# Editing a nanobody against the protease Prp

The starting design is a 113-residue nanobody directed at the ribosomal processing cysteine protease Prp from Fusobacteriaceae. All structures and binding effects here are computed, not measured.

Target sequence: MTEVVIIRKEGRIVFFSAEGHAGFAEHGEDIVCAALSTALQFPIAHLDEVLDIVPRYEISEDGLLKVDFRGVDLKGNDRELNVLLEMMYLTVKQLAREYSEFIKLVEKEEK

Starting nanobody: QVQLVESGGGLVQPGRSLRLSCAASGYGSFFVDRAWYRQAPGKQRELVASILSRRNTPYADSVKGRFTISRDNGKNTVYLQMNSLKPEDTAVYYCNVDFGGYWGQGTQVTVSS

A model of the two together, with the target as the first chain:
């Protein structure tokens, strides 16, 4: 079971995380794992090169990914970043609906 | 299909250097993240270094200033340059992509007199 957390502040995604990602890569669900991973990585894969944004990024030995934009200089590319993150969110939301035994999506609002 | 092949491990004396390589193939070449973990006998596996981009390369405190993670985009290969090796660096080193999703088989690094 992979749990994806999305945190919004004032309508914009400011943080996302994924945990437990290794659980379904073993057998029969490799395409689900690849699809989720592609969706999660898309908005950050070339973010530094394309938008000059360097988010806070953390992984752990348990396969945790955290990506945090709070307090990060967005270089005036707030709108572009928001588009990328919302496209990722809608893709993950659909995957979680279709593969609810493997993906759990949690949405939170700050303040 | 995701395949990760580590190489470059070995037995070296303290103070020496080794360079580990990990080549990703199959769908693994599309994952952006790369990480090195290590596991010493009787210990939990720990993150050594990861790379998302040129400016986003976190390191474990125990290796900062001694180890450098880098990548060759043309070869889908990530490297770990390990300088000033110490006995406490002795471990099996594992390549990882997709934030814990896929692992290589590991390469042994032994630092001993």
């Amino acid at each position: 079971m992979t749990e994806v957390v999305i945190i919004r502040k004032e309508g914009r995604i400011v943080f996302f995380s994924a945990e437990g990602h290794a659980g379904f890569a073993e057998h029969g669900e490799d395409i689900v794992c690849a699809a989720l991973s592609t969706a999660l990585q898309f908005p950050i894969a070339h973010l530094d090169e394309v938008l000059d944004i360097v988010p806070r990024y953390e992984i752990s030995e348990d396969g945790l990914l955290k990506v945090d934009f709070r307090g990060v200089d967005l270089k005036g590319n707030d709108r572009e970043l928001n588009v990328l993150l919302e496209m990722m969110y809608l893709t993950v939301k659909q995957l979680a609906r279709e593969y609810s035994e493997f993906i759990k999506l949690v949405e939170k609002e700050e303040k | 299909q995701v395949q990760l092949v580590e190489s470059g491990g070995g037995l070296v004396q303290p103070g020496r250097s080794l360079r580990l390589s990990c080549a990703a193939s199959g769908y693994g070449s599309f994952f952006v993240d790369r990480a090195w973990y290590r596991q010493a006998p009787g210990k939990q596996r720990e993150l050594v270094a990861s790379i998302l981009s040129r400016r986003n390369t976190p390191y474990a405190d125990s290796v900062k200033g001694r180890f450098t993670i880098s990548r060759d985009n043309g070869k889908n290969t990530v490297y770990l340059q390990m300088n000033s090796l110490k006995p406490e660096d002795t471990a099996v080193y594992y390549c990882n992509v997709d934030f814990g999703g896929y692992w290589g088989q590991g390469t042994q690094v032994t630092v001993s007199s």

Numbering runs sequentially along each chain, not by an antibody scheme. In the nanobody's CDR1, Tyr27, Phe31, Val32 and Asp33 lie along the target from Ala34 to Ala45. In CDR2, Leu52, Asn56 and Pro58 gather around target Tyr57, while Arg55 forms salt bridges with target Asp48 and Asp52. In CDR3, Asp98 hydrogen-bonds to target His21, Ser37 and Gln41, and Phe99 rests on target Ile59 and Leu65. This design is the first current lead, and each mutant is built from and compared with the lead of the moment.

## Phe99 to Gly

This edit is strongly disfavored by the calculation. Glycine removes the ring that covers target Ile59 and Leu65, and the mutant cannot be placed reliably. Covering that hydrophobic patch probably helps anchor the nanobody.

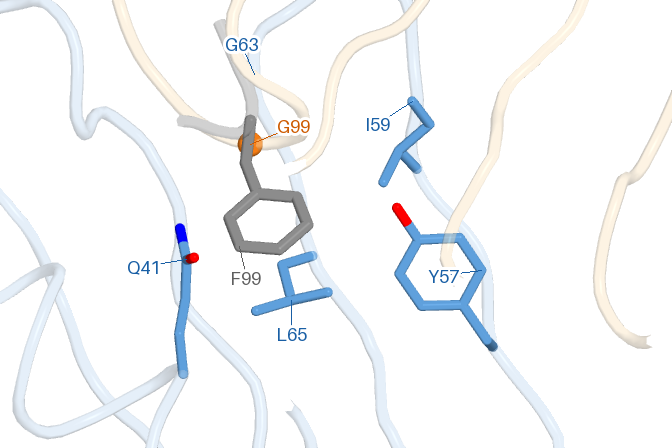
Phe99 to Gly, overlaid on the earlier pose near target Ile59 and Leu65, with the old side chain gray, the new one orange and target residues blue. These views use one predicted model apiece and draw its polar contacts as dashes; the description keeps to bonds found in a majority of the models.

## Ser53 to Thr, Asn56 to Ala, Phe99 to Met

The mutant scores far below the current lead. Its binding geometry is uncertain, so the causes cannot be separated. The original residues contact target Asp48, the Val54 to Tyr57 stretch, and the hydrophobic patch, respectively.

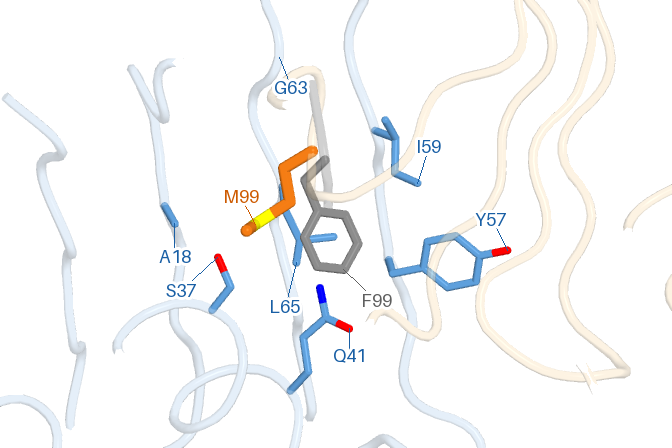
Phe99 to Met, near target Ala18, Ile59 and Leu65.

## Gly101 to Asp

The edit is predicted to be neutral and is not kept. Where glycine only grazes the surface, aspartate fits against target Gly20 and hydrogen-bonds to His21. However, nanobody Asp98 loses its own bond to that histidine and some framework packing disappears, so gains and losses may cancel.

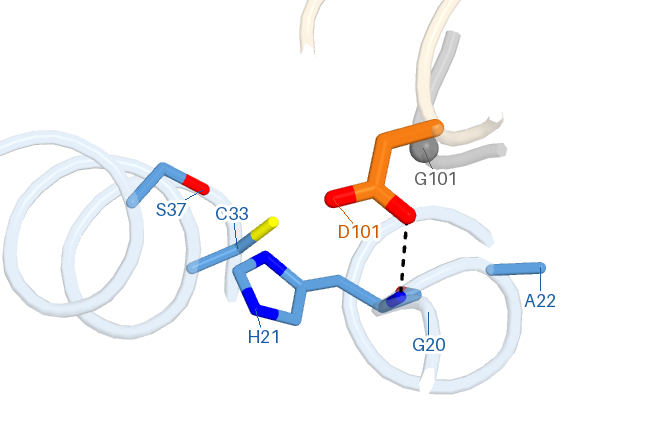
Gly101 to Asp, beside target Gly20, His21 and Ala22.

## Tyr27 to Val, Leu52 to Asn, Asp98 to Tyr

This combination comes out far behind in the prediction, with no dependable pose. It disturbs every CDR, removing a hydrogen-bond partner of target Thr38, a nonpolar neighbor of target Ile44 and Tyr57, and the carboxylate beside target Ser37 and Gln41.

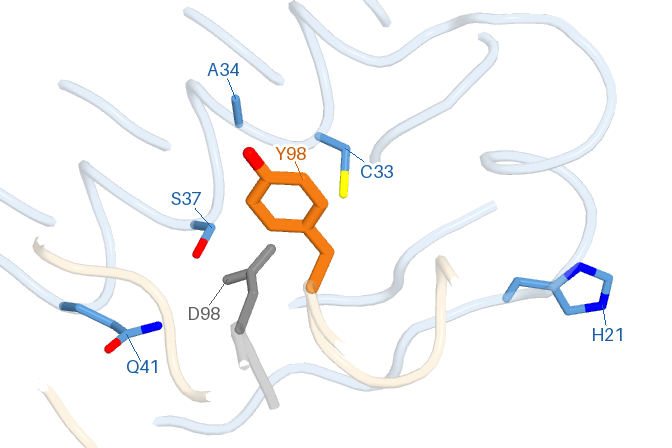
Asp98 to Tyr, with target His21, Ser37 and Gln41.

## Val32 to Lys

Lysine here is predicted to boost binding greatly, and the mutant becomes the current lead. Valine touches target Ala45, whereas the longer lysine lies along target Ser37, Thr38 and Gln41, hydrogen-bonding to the first two and to the Ala34 backbone. These polar partners plausibly suit its amino group. The pose also shifts: nanobody Phe31 moves onto target Thr38, Gln41 and Phe42, while nanobody Tyr27 lets go of target Ala34 and Thr38.

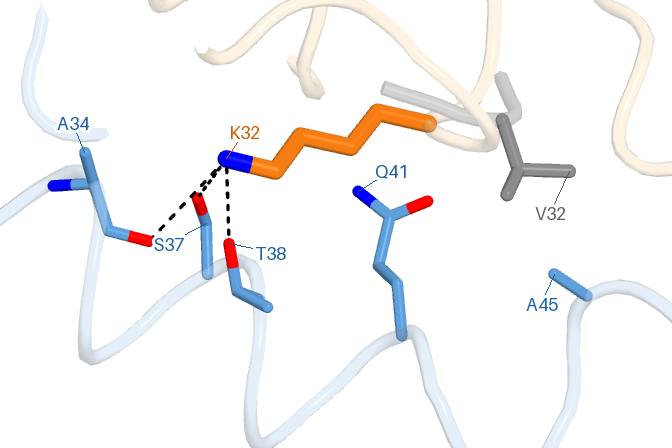
Val32 to Lys, among target Ala34, Ser37, Thr38 and Gln41.

## Lys32 to Phe, Asn56 to Gln, Pro58 to Ile

The calculation heavily disfavors this mutant. Phenylalanine settles against target Gln41, Ala45 and His46 but cannot reproduce lysine's side-chain hydrogen bonds. Both new CDR2 residues keep contact with target Tyr57, which makes position 32 the likelier cause, though it is not isolated.

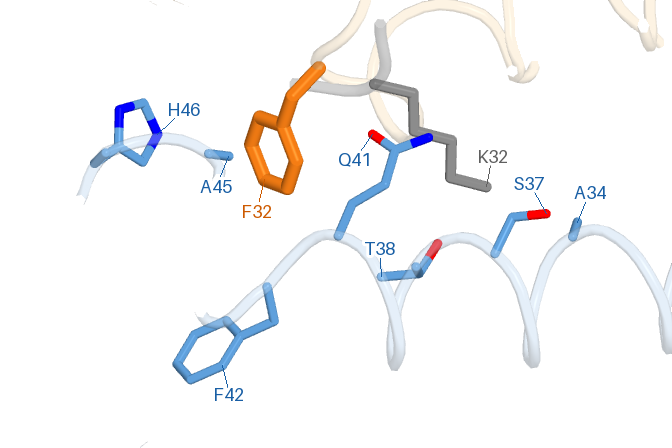
Lys32 to Phe, with target Thr38, Gln41, Ala45 and His46.

## Phe99 to Leu

The edit is predicted to diminish binding. In the current lead, the ring spans target Ala18 to Gly20, Gln41, Ile59 and Leu65. Leucine keeps the last two and adds target His21 but gives up the rest, suggesting that a smaller hydrophobic group fills this site less well.

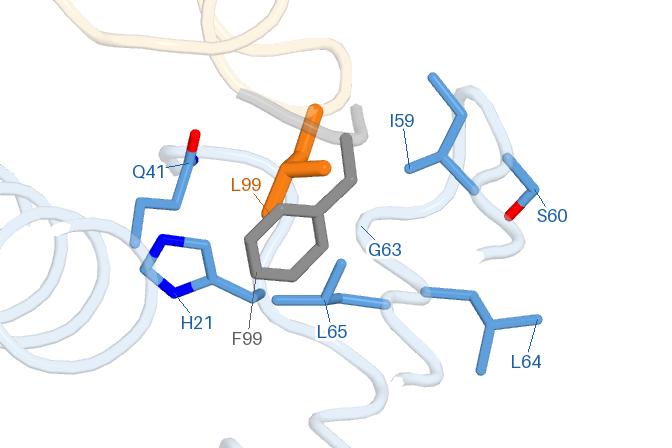
Phe99 to Leu, near target His21, Ile59 and Leu65.

## Asp98 to Trp

This mutant scores far below the current lead. Aspartate's hydrogen bonds to target Ser37 and Gln41 vanish, and tryptophan reaches target Ala18, Ile59 and Leu65, the surface that nanobody Phe99 occupies in the lead. The pose shifts, moving nanobody Lys32 toward target Ala45. The new packing may come at the expense of the CDR1 arrangement.

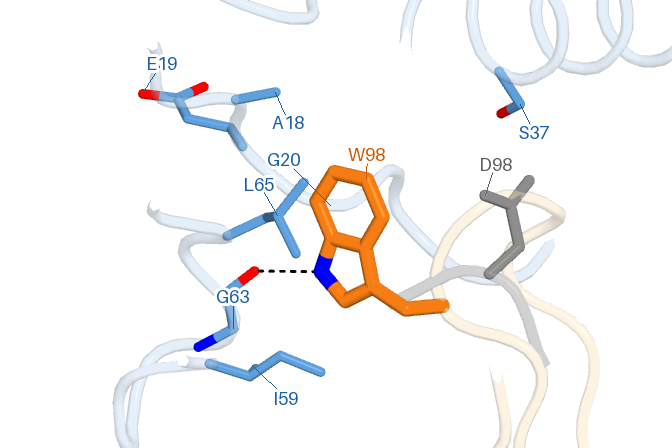
Asp98 to Trp, with target Ala18, Ile59, Gly63 and Leu65.

## Arg34 to Gln, Arg54 to Trp, Phe99 to Ile

Together these edits are predicted to be highly deleterious, and no trustworthy complex emerges. The arginines only brush target Tyr57 and Asp48, so losing the well-packed Phe99 ring is a plausible cause. Reduced positive charge or tryptophan's bulk could also contribute.

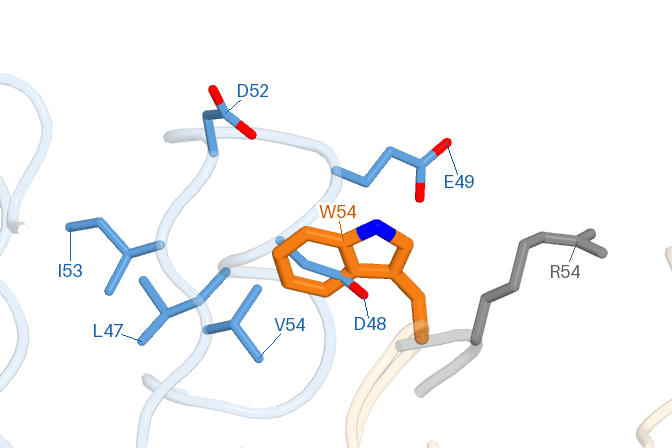
Arg54 to Trp, overlaid on the earlier pose near target Asp48, Glu49 and Asp52.

## Lys32 to Leu, Pro58 to Ser, Asp98 to Trp

This combination comes out ahead in the prediction and becomes the current lead. In a shifted pose, leucine rests on target Ala45, and serine's backbone hydrogen-bonds to target Tyr57. Tryptophan nestles against target Ala18, His21 and Leu65 and bonds to the backbone of target Gly63 and Leu64. Framework Arg45 gains a salt bridge to target Glu61.

Asp98 to Trp alone is strongly disfavored, so one or both companion edits change the result. Perhaps leucine suits the shifted pose better than lysine, whose charge needs polar partners.

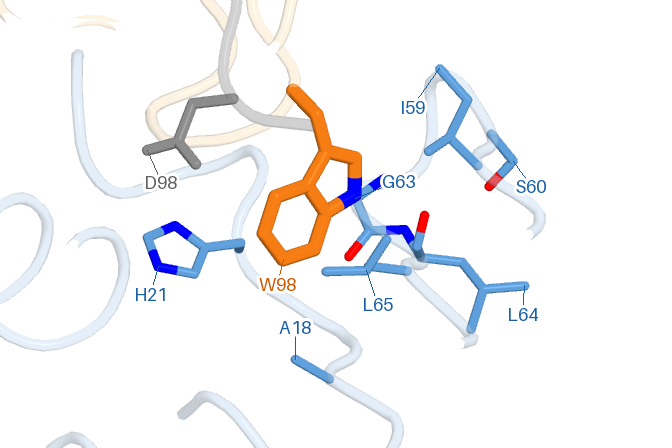
Asp98 to Trp, among target Ala18, His21, Gly63, Leu64 and Leu65.

## Phe30 to Ser, Ser53 to Tyr, Asn56 to Leu

The mutant is strongly disfavored by the calculation, which cannot settle on its placement. Nanobody Phe30 has no lasting target contact, so suspicion falls on CDR2. Tyrosine may crowd the space by target Ala45 and Asp48, and leucine lacks the amide that bonds to the target Pro55 backbone.

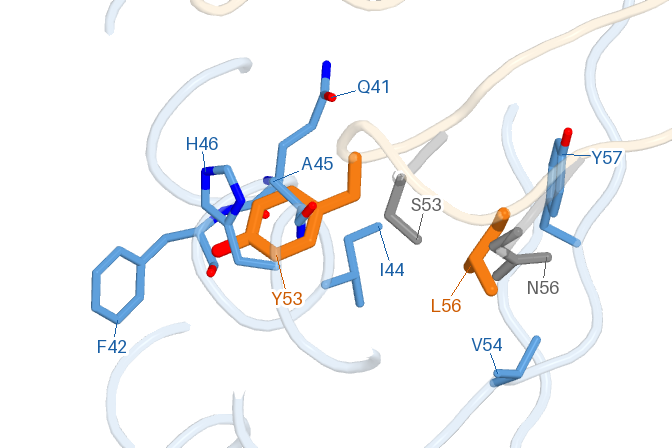
Asn56 to Leu and Ser53 to Tyr, overlaid on the earlier pose near target Ala45, Val54 and Tyr57.

## Ser53 to Thr, Asn56 to Ser, Tyr102 to Phe

These edits are predicted to diminish binding sharply. Threonine and serine preserve the hydrogen bonds to target Asp48 and Pro55, but position 56 leaves target Val54. Phenylalanine loses tyrosine's bond to target Asp30 and its contact with Ala25, and the salt bridge to target Glu61 breaks. The contacts only partly explain so large a drop.

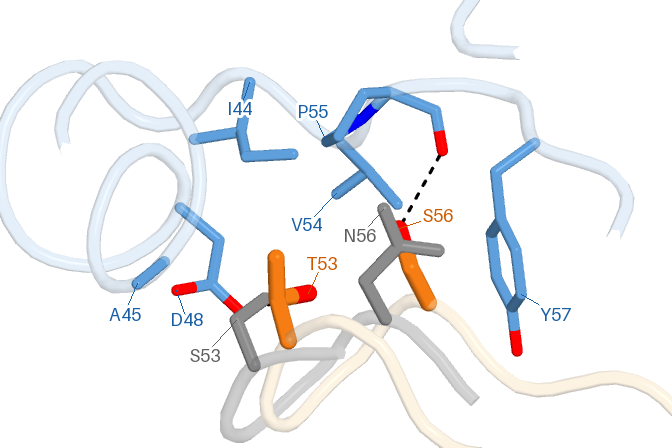
Asn56 to Ser and Ser53 to Thr, with target Asp48, Pro55 and Tyr57.

## Asp33 to Ile, Ser58 to Asn, Phe99 to Arg

The calculation favors this mutant, which becomes the current lead. Isoleucine holds target Gln41 through a backbone hydrogen bond and adds nonpolar contact with target Ile59. Asparagine bonds to the backbone of target Tyr57, and nanobody Ile51 and Leu52 gain backbone bonds to that residue too. Arginine exchanges phenylalanine's packing for hydrogen bonds to target Thr2 and Ser37. With nanobody Trp98 covering the hydrophobic patch, position 99 seems free to be polar, although no edit can take the credit alone.

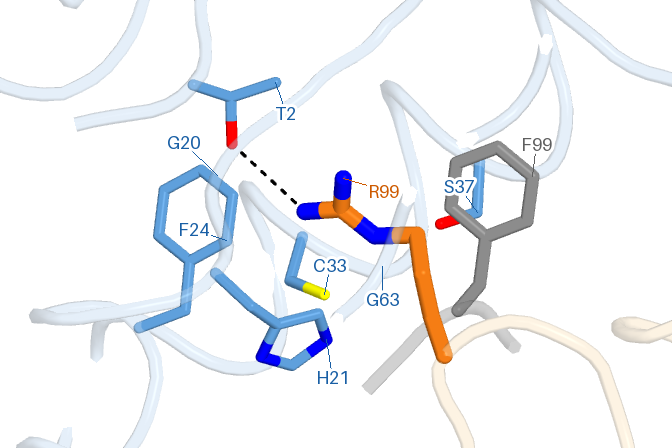
Phe99 to Arg, near target Thr2, His21 and Ser37.

## Ser53 to Lys, Arg55 to Ile, Arg99 to Asn

In the prediction, this mutant comes out far behind. Lysine trades target Asp48 for His46 and Glu49, while asparagine merely touches target Ser37. Isoleucine forfeits Arg55's hold on target Asp48, Asp52 and Val54, and a nonpolar group probably suits that acidic surface poorly.

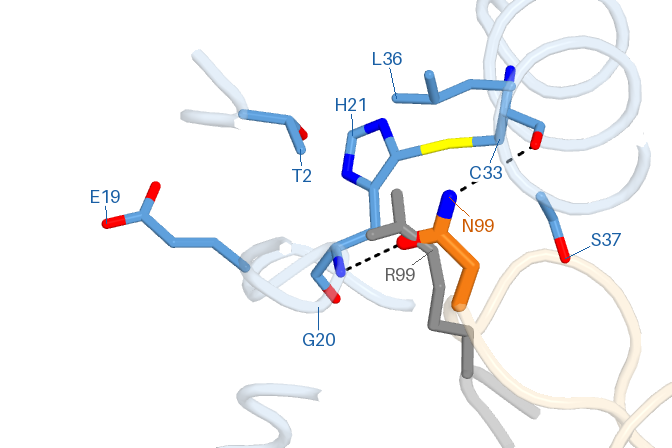
Arg99 to Asn, with target Thr2, His21 and Ser37.

## Phe30 to Thr, Ile51 to Val, Trp98 to Tyr

The mutant scores about level with the current lead, which stays. Position 30 is peripheral, and valine retains the backbone bond to target Tyr57. Tyrosine still covers target Ile59 and Leu65 and bonds to the Gly63 backbone, so it appears able to stand in for tryptophan here.

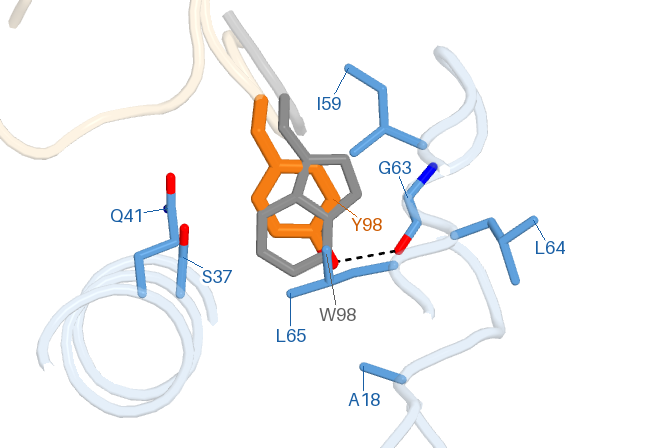
Trp98 to Tyr, among target Gln41, Ile59, Gly63 and Leu65.

## Ile51 to Ser, Ser53 to Asn, Arg99 to Ser

This set is predicted to be neutral and is not carried forward. CDR2 loosens its contact with target Tyr57, but asparagine keeps the bond to target Asp48 and adds one to the Ile44 backbone. Nanobody Ser99 still bonds to target Ser37, suggesting that arginine's length and charge are dispensable.

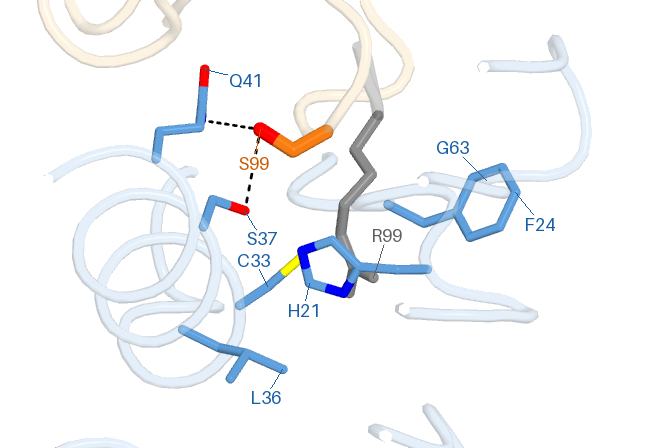
Arg99 to Ser, near target His21, Leu36 and Ser37.

## The final design

The best design overall carries Val32 to Leu, Asp33 to Ile, Pro58 to Asn, Asp98 to Trp and Phe99 to Arg. It scores far above the start, and its interface is predicted with confidence.

Final nanobody: QVQLVESGGGLVQPGRSLRLSCAASGYGSFFLIRAWYRQAPGKQRELVASILSRRNTNYADSVKGRFTISRDNGKNTVYLQMNSLKPEDTAVYYCNVWRGGYWGQGTQVTVSS

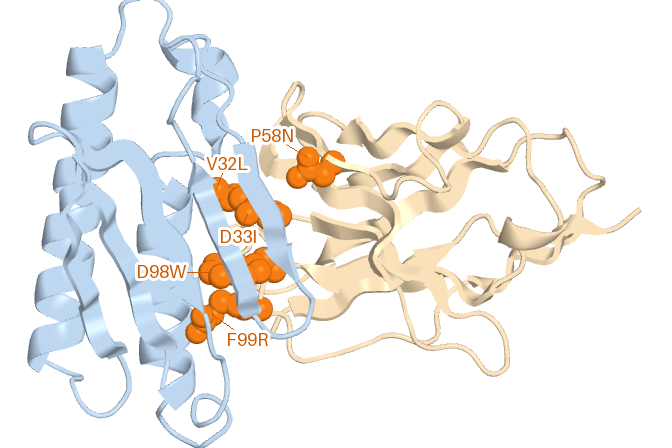
The final complex, with the target pale blue, the nanobody pale orange and side chains that differ from the start as orange spheres.

## What Prp wants from a binder

The predictions favor a large aromatic side chain over target Ile59 and Leu65. Nanobody Phe99 supplies it at first, and Trp98 later does so while bonding to the target backbone, with tyrosine an apparent alternative. Position 99 then accepts arginine or serine, both hydrogen-bond partners for target Ser37.

In CDR1, the favored residues depend on the pose. Lys32 accompanies Asp98, whereas nonpolar Leu32 and Ile33, facing target Ala45, Gln41 and Ile59, accompany Trp98.

In CDR2, the predictions favor backbone bonding to target Tyr57, with nanobody Leu52, Asn56 and Asn58 packed around it. They also favor serine or asparagine at position 53 beside target Asp48, and Arg55 facing target Asp48 and Asp52.

The changes to avoid are shrinking the only aromatic anchor in CDR3 and adding Trp98 alone to the Lys32 design. Every mutant replacing nanobody Arg55 or Asn56 also scores far below its lead, though always alongside other edits.